# An antibody Fv against an Enterococcus transposase family protein

A histidine in a helix near the N-terminus lies at the heart of this site, touching both antibody chains. The target is a transposase family protein from Enterococcus, possibly a single domain of it.

Target sequence: MPDLHHIKLLLGIKDKNIFITNVESKSIKNIKSLVVSATLSKEIRRCPLCKQMNHEGMIVKNGKKKSLMQLNKCANQLTYLALAKQRYHCRGCHTYFTANTYIVDRNCFIAKQVRYKILEELTEKQAMTTIA

Starting antibody: VH: EVQLQQSGPELVQPGASVKISCKTSGYDFTLSFMHWVKQSHGKSLEWIGGIFPALDLPSYKQSFKDKATLTVDKSSSTAYMELNSLTSEDSAVYYCATDREAYWGQGTLVTVSA VL: DILLTQSPAILSVSPGERVSFSCRASQSVSRYLHWFQQRINGSPRLLIEYATKSVSGIPSRFSGSGSGTDFTLTINSVESEDIADYYCQQFETLPLTFGSGTKLEIK

Modelled complex:
């Protein structure tokens, strides 16, 4: 059985609240792709809207919101992060909110990990060009 | 049954390169992280790096970035480590291991001598 | 890099005794720690994964405990075949690191 924590480390996913649950090879739009499935769940100490403290039962889990993000392409292998974000309900103010992470832009499906990997590759090419 | 079979011992001169193979069977090579470990004279274990074959994506300990090159051949389920510019300090036993490190190769002795 | 400090360097015990191996990390590694056994002329063998989880094919006399920075491998009744070096290894973050090892000797 593959060690999913090593895969998280290799992908540079630094958010401690993200856990890899599966890695599989799939054809997406007729392109062989790697799909990394993960969850995002956080300890909620107070409602972000009404500011009430999370007494036992005040803020409860309420389903998950899924998103698919493109990550760095490696060895001609298109890679996606399928992130299931925990959704919550505050019984105090009857609002809903979703766990967030810094590696995902709400208005863009290009994760920071994709940009981070691209910068790393460009830095290597610049160093080689300077040396030459 | 998981098996990792490494190439045989190497006796090489300083400045040379060596390429160690690790042929695998009995598990999903492409979706499993492969580690490489150095052991000098039977005491110290030192992680060199690892590679995820599905992505052809290696990661190295900083001290080995200019020493070791990790590659894979997915069609033969074989991992490789090339060590360059060998010195006597590179004389060691080198192991490959699976991502859970439950299965290790038998080790490859590299001896660098004048 | 996370330093793993194993103590003592050598444990010398009689057959049937309970023995404990210590591993201390320079920062938290949560539960991401393995224990390995290496007999003379052998490859490392995984004994305990994720600090406390039993590994198939490993005798039940081996157990692991701890999390964070302090970890213990215990053999509840040492047998002569347990003569070996014992290593801890963290995989919470890269680079992966090993402890310097503890040698178990049987009196």
């Amino acid at each position: 059985m593959p060690d999913l924590h090593h895969i998280k480390l290799l992908l540079g996913i630094k958010d401690k609240n993200i856990f890899i649950t599966n890695v599989e090879s799939k054809s997406i739009k007729n392109i062989k792709s790697l799909v990394v499935s993960a969850t995002l769940s956080k300890e909620i100490r107070r409602c972000p809207l009404c500011k009430q403290m999370n007494h036992e039962g005040m803020i409860v889990k309420n389903g998950k919101k899924k998103s698919l993000m493109q990550l760095n392409k490696c060895a001609n292998q298109l890679t996606y992060l399928a992130l299931a974000k925990q959704r919550y309900h505050c019984r105090g103010c009857h609002t809903y909110f979703t766990a967030n992470t810094y590696i995902v832009d709400r208005n863009c499906f290009i994760a920071k990990q994709v940009r981070y990997k691209i910068l790393e590759e460009l830095t290597e090419k610049q160093a080689m060009t300077t040396i030459a | 049954e998981v098996q990792l079979q490494q190439s045989g011992p190497e006796l090489v001169q300083p400045g040379a390169s060596v390429k160690i193979s690790c042929k695998t069977s009995g598990y999903d090579f492409t979706l499993s992280f492969m580690h490489w470990v150095k052991q000098s004279h039977g005491k110290s274990l030192e992680w060199i790096g690892g590679i995820f074959p599905a992505l052809d994506l290696p990661s190295y300990k900083q001290s080995f970035k200019d020493k070791a090159t990790l590659t894979v051949d997915k069609s033969s389920s074989t991992a490789y480590m090339e060590l360059n510019s060998l010195t006597s300090e590179d004389s060691a036993v080198y192991y490959c291991a699976t991502d859970r490190e439950a299965y290790w190769g038998q080790g490859t002795l590299v001896t660098v001598s004048a | 890099d996370i330093l793993l400090t194993q103590s003592p360097a050598i444990l010398s015990v009689s057959p049937g005794e309970r023995v404990s191996f210590s591993c201390r990390a320079s920062q938290s590694v949560s539960r991401y720690l393995h224990w390995f056994q290496q007999r003379i002329n052998g490859s490392p063998r995984l004994l305990i994964e994720y600090a406390t989880k039993s590994v198939s094919g490993i005798p039940s006399r081996f157990s692991g405990s701890g999390s964070g920075t302090d970890f213990t491998l215990t053999i509840n009744s040492v047998e002569s075949e347990d003569i070996a070096d014992y290593y801890c290894q963290q995989f919470e973050t890269l680079p992966l690191t090993f402890g310097s090892g503890t040698k178990l000797e049987i009196k």

All structures and outcomes here are computed predictions, untested by experiment. Numbering runs sequentially along each chain. Antibody residues are marked VH or VL, and unmarked residues, like that histidine, His6, are the target's. Each trial alters the parent, the best design so far.

## The helix and its flanks

Q: What do VH A102L, VL E92D and VL L94F do? VH Ala102 has no steady target contact, the VL Glu92 backbone hydrogen-bonds to His5, and VL Leu94 rests on Leu9.

A: The calculation favors this design, which becomes the parent. VL Phe94 covers both Leu9 and Leu10, VL Asp92 only grazes the target, and VH Leu102 stays clear. Broader hydrophobic cover may help, though no change is tested alone.

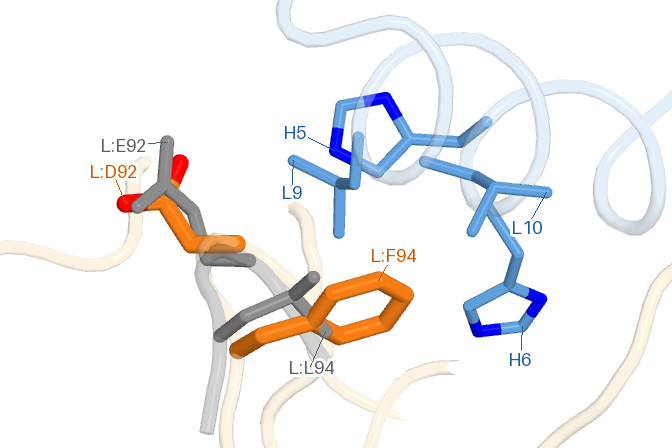
VL L94F and E92D near His5, Leu9 and Leu10, with old side chains gray, new ones orange and target residues blue. Dashes in these pictures mark polar contacts in a single prediction; the text follows the consensus of the predictions, so the two can differ.

Q: What about VH L31E and F52P? VH Leu31 brushes Val23, Glu24 and Leu34, while VH Phe52 lies against Ile7, Leu10 and Val23.

A: The pair ranks far worse, and the parent stays. No reliable pose emerges, so contacts cannot explain it; losing an aromatic ring beside hydrophobic residues is one plausible cost.

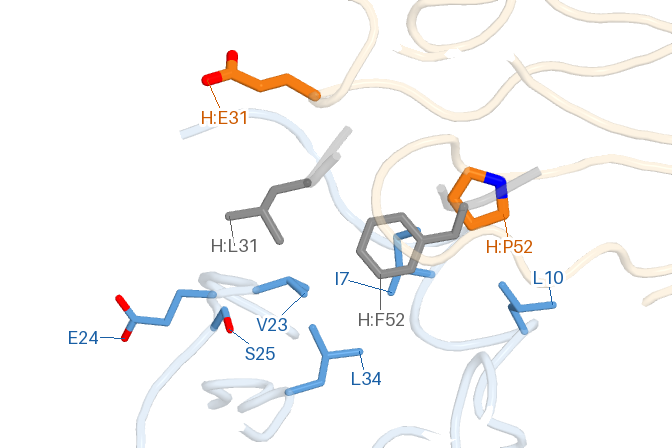
VH F52P and L31E with Ile7, Leu10, Val23 and Leu34.

Q: How do VH F33V and P58A fare? VH Phe33 sits against His6 and Leu10, and VH Pro58 skims Leu10.

A: They are predicted to improve binding and are carried forward. VH Val33 keeps both contacts and adds Ile7, while VH Ala58 remains peripheral. VH Phe52 trades Leu10 for Leu34, suggesting that the smaller valine lets the helix settle differently.

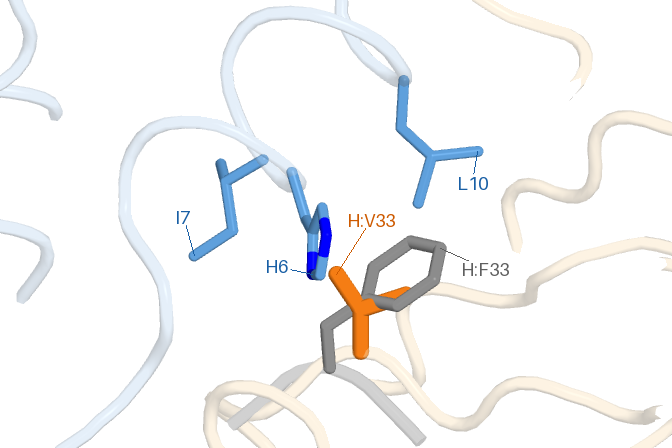
VH F33V beside His6, Ile7 and Leu10.

## The N-terminal tip

Q: What follows from VH D56E, D99K and R100G? VH Asp56 grazes Ala75, VH Asp99 touches Met1, and VH Arg100 meets Asp3 while hydrogen-bonding to the Met1 backbone.

A: Predicted affinity rises, giving a new parent. VH Glu56 settles on Ala75, whereas VH Lys99 and VH Gly100 make only light contact. Asp3 gains hydrogen bonds from VH Ser32 and the VH Val33 backbone, losing one from VL Tyr50, and Pro2 meets VL His34. Removing the arginine may make room for the target's tip.

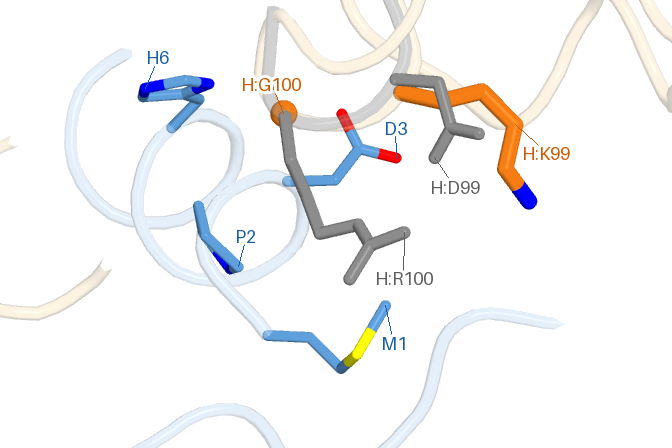
VH R100G and D99K near Met1, Pro2 and Asp3.

## The VH face of the helix

Q: What happens with VH V33N, F52Y and L55G? VH Val33 touches His6, Ile7 and Leu10; VH Phe52 meets Ile7 and Leu34; VH Leu55 contacts Leu34, Cys74 and Gln77.

A: The calculation strongly disfavors the set, and it is dropped. VH Tyr52 keeps the ring's contacts, but VH Asn33 exchanges helix packing for extra hydrogen bonds to Asp3, and VH Gly55 merely brushes Asn76. The polar gains probably cannot repay the lost hydrophobic burial.

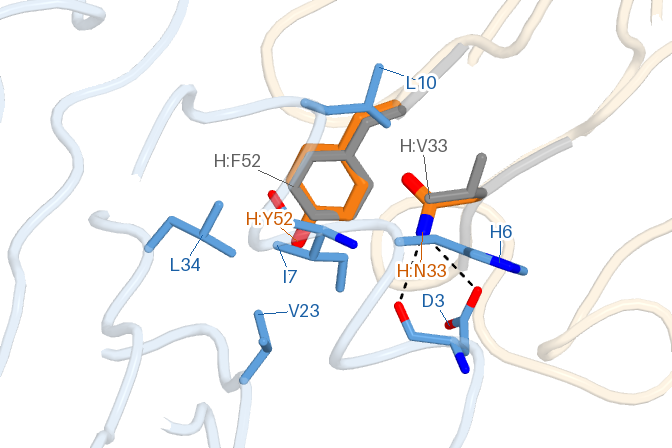
VH V33N and F52Y with Asp3, Ile7, Leu10 and Leu34.

Q: And VH V33H with VL Y32Q? VH Val33 lies on His6, Ile7 and Leu10, and VL Tyr32 on His5.

A: This design is predicted to bind far more weakly and is set aside. VH His33 misses Ile7, and VH Ser32 loses its bond to Asp3, although VL Gln32 still reaches His5. A larger, polar ring may suit this hydrophobic spot poorly.

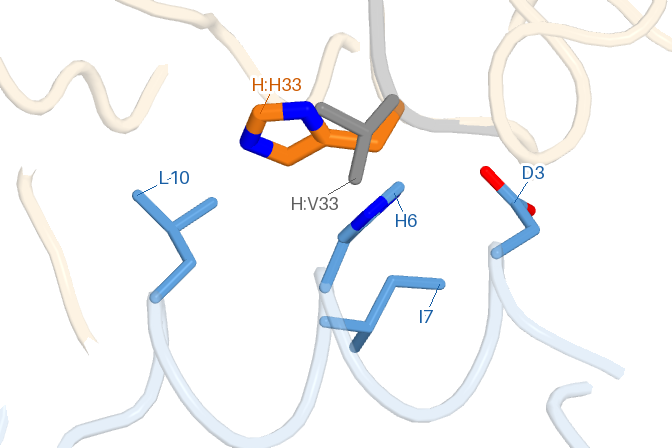
VH V33H beside Asp3, His6, Ile7 and Leu10.

## From Pro2 to Leu11

Q: What comes of VH L31G, VH G100A and VL Y50W? VH Leu31 touches Val23, and VH Gly100 skims Pro2, Asp3 and His6. VL Tyr50 lies against Met1 and Pro2, hydrogen-bonding to the Met1 backbone.

A: The trial ranks worse, so the parent stands. VH Ala100 presses on Pro2 and Asp3, but VH Gly31 leaves Val23 and VL Trp50 keeps only Pro2. Losing the tyrosine hydroxyl may contribute.

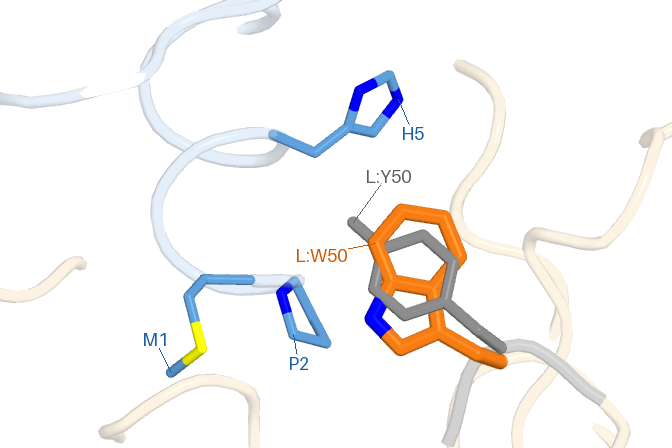
VL Y50W near Met1, Pro2 and His5.

Q: What do VH G50V and E101P bring? VH Gly50 scarcely reaches Leu10, and VH Glu101 rests against His6.

A: Predicted affinity is about unchanged, and neither is kept. VH Val50 now contacts Leu10, but VH Val33 loses it, and VH Pro101 has no steady partner. Gains and losses may cancel.

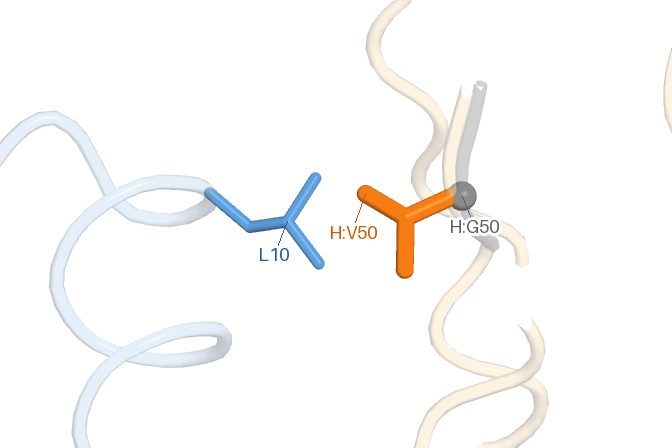
VH G50V beside Leu10.

Q: How about VH G100A with VL F91L and F94N? VH Gly100 lightly touches Pro2, Asp3 and His6; VL Phe91 spans Pro2, His5 and His6; VL Phe94 covers Leu9 and Leu10.

A: Together they are predicted to impair binding greatly and are discarded. VL Leu91 loses Pro2, VL Asn94 loses Leu10, and VH Ala100 makes only glancing contact. Pro2 also parts from VL His34 and VL Glu49, so the helix is probably less enclosed at both ends.

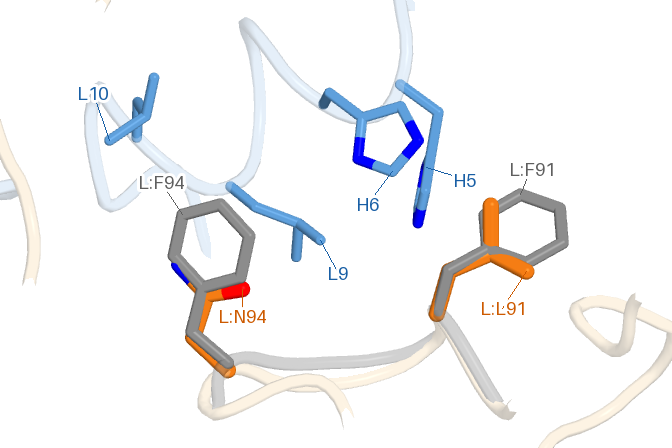
VL F91L and F94N near His5, His6, Leu9 and Leu10, with the old binder laid onto the new pose.

Q: What is the effect of VH F52R, VH L57D and VL H34K? VH Phe52 contacts Ile7 and Leu34, VH Leu57 touches Leu11, and VL His34 meets Pro2.

A: The design ranks far worse and is left behind. Its pose is too uncertain to read, but placing charges against nonpolar partners is a likely penalty.

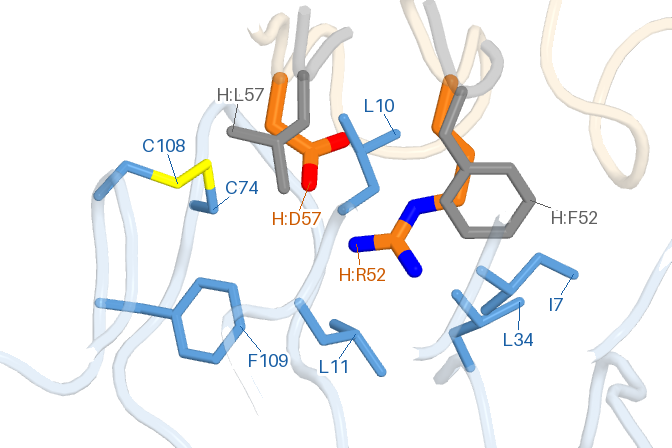
VH F52R and L57D with Ile7, Leu10, Leu11 and Leu34.

Q: What if VH G50V comes with VL S54L? VH Gly50 grazes Leu10, while VL Ser54 makes no lasting contact.

A: The ranking is about level, and the parent is retained. VH Val50 again gains Leu10 as VH Val33 gives it up, and VL Leu54 stays off the target. The valine seems to redistribute packing without net benefit.

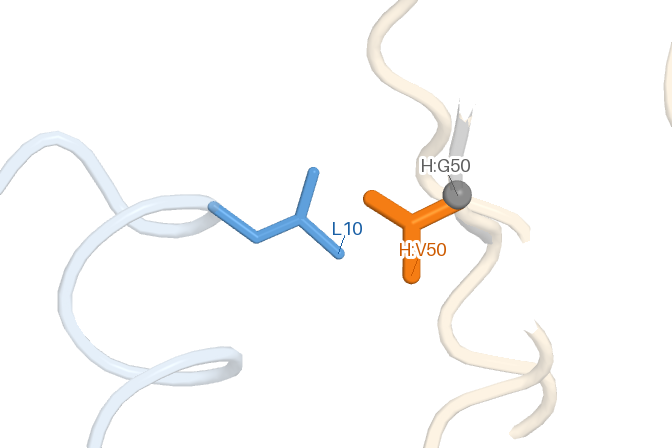
VH G50V next to Leu10.

## Around the histidine pair

Q: Where do VL F91V and T93S lead? VL Phe91 lies across Pro2, His5 and His6, and VL Thr93 brushes Leu9.

A: Predicted affinity falls, and both are dropped. VL Val91 keeps the backbone hydrogen bond to His5 but none of the ring's packing, while VL Ser93 still brushes Leu9. Valine is probably too short here.

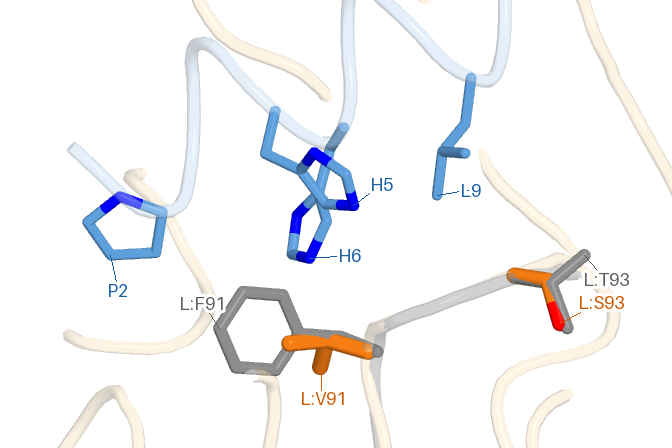
VL F91V and T93S near Pro2, His5, His6 and Leu9.

Q: What about VH L31D with VL Y32G and F91I? VH Leu31 rests on Val23, VL Tyr32 on His5, and VL Phe91 on Pro2 and both histidines.

A: The calculation heavily disfavors them, leaving the parent in place. VL Ile91 engages only His6, VL Gly32 has no steady contact, and VH Asp31 just skims the target. Stripping both rings from His5 plausibly accounts for part of the loss.

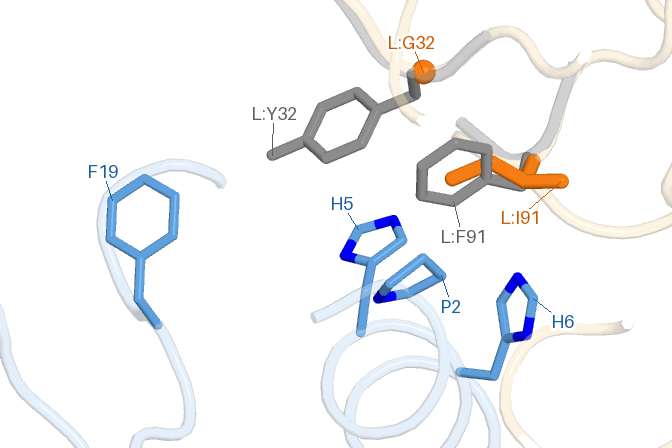
VL F91I and Y32G with Pro2, His5 and His6.

## The CDR-H2 edge

Q: How do VH F52V and L57S perform? VH Phe52 bridges Ile7 and Leu34, and VH Leu57 touches Leu11.

A: The variant is predicted to bind more weakly and is not kept. VH Val52 contacts Leu10 instead, VH Ser57 makes only faint contacts, and neighbouring residues lose Cys74 and Ala75. Smaller side chains likely leave this patch underfilled.

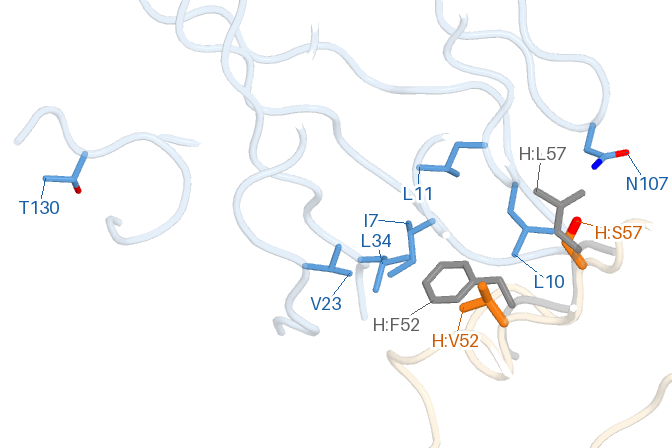
VH L57S and F52V near Ile7, Leu10, Leu11 and Leu34.

Q: What results from VH A58F and S59G? Both original residues only graze Leu10.

A: The calculation shows no clear preference, so the parent remains. Both replacements also graze Leu10, which VH Leu57 now contacts. These positions probably lie too far out to matter much.

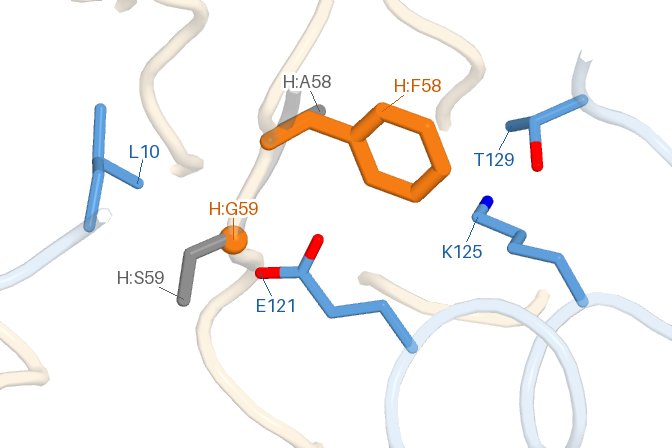
VH A58F and S59G near Leu10, with the old binder laid onto the new pose.

## The interface as a whole

The best design comes from the fourth trial and ranks far better than the start. It carries VH F33V, D56E, P58A, D99K, R100G and A102L, plus VL E92D and L94F.

Final sequence: VH: EVQLQQSGPELVQPGASVKISCKTSGYDFTLSVMHWVKQSHGKSLEWIGGIFPALELASYKQSFKDKATLTVDKSSSTAYMELNSLTSEDSAVYYCATKGELYWGQGTLVTVSA VL: DILLTQSPAILSVSPGERVSFSCRASQSVSRYLHWFQQRINGSPRLLIEYATKSVSGIPSRFSGSGSGTDFTLTINSVESEDIADYYCQQFDTFPLTFGSGTKLEIK

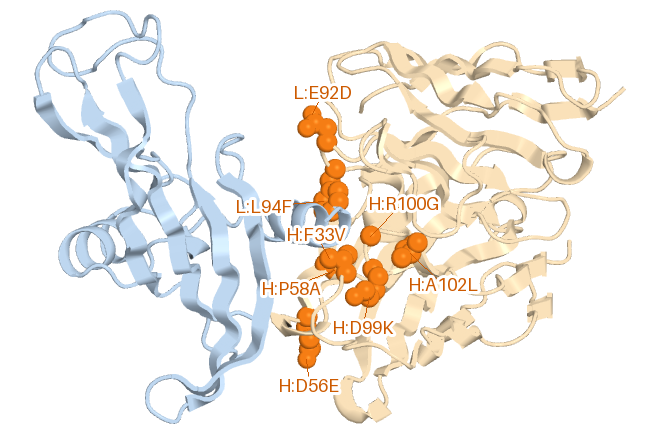
The final complex, with the target pale blue, the binder pale orange and side chains that differ from the start as orange spheres.

Because changes came in groups, preferences at single positions are inferences. On the light chain, the predictions favor aromatic rings: VL Phe91 and VL Tyr32 around the histidines, VL Tyr50 at Met1 and Pro2, and VL Phe94 over Leu9 and Leu10.

On the heavy chain, they favor compact, nonpolar VH Val33 against the helix, with larger hydrophobic residues at VH 52, 55 and 57 covering Ile7, Leu34 and Leu11. A small residue at VH 100 appears to leave Asp3 room to hydrogen-bond to CDR-H1. They disfavor shrinking the aromatic contacts or putting polar and charged side chains against the hydrophobic patch, even when new hydrogen bonds form.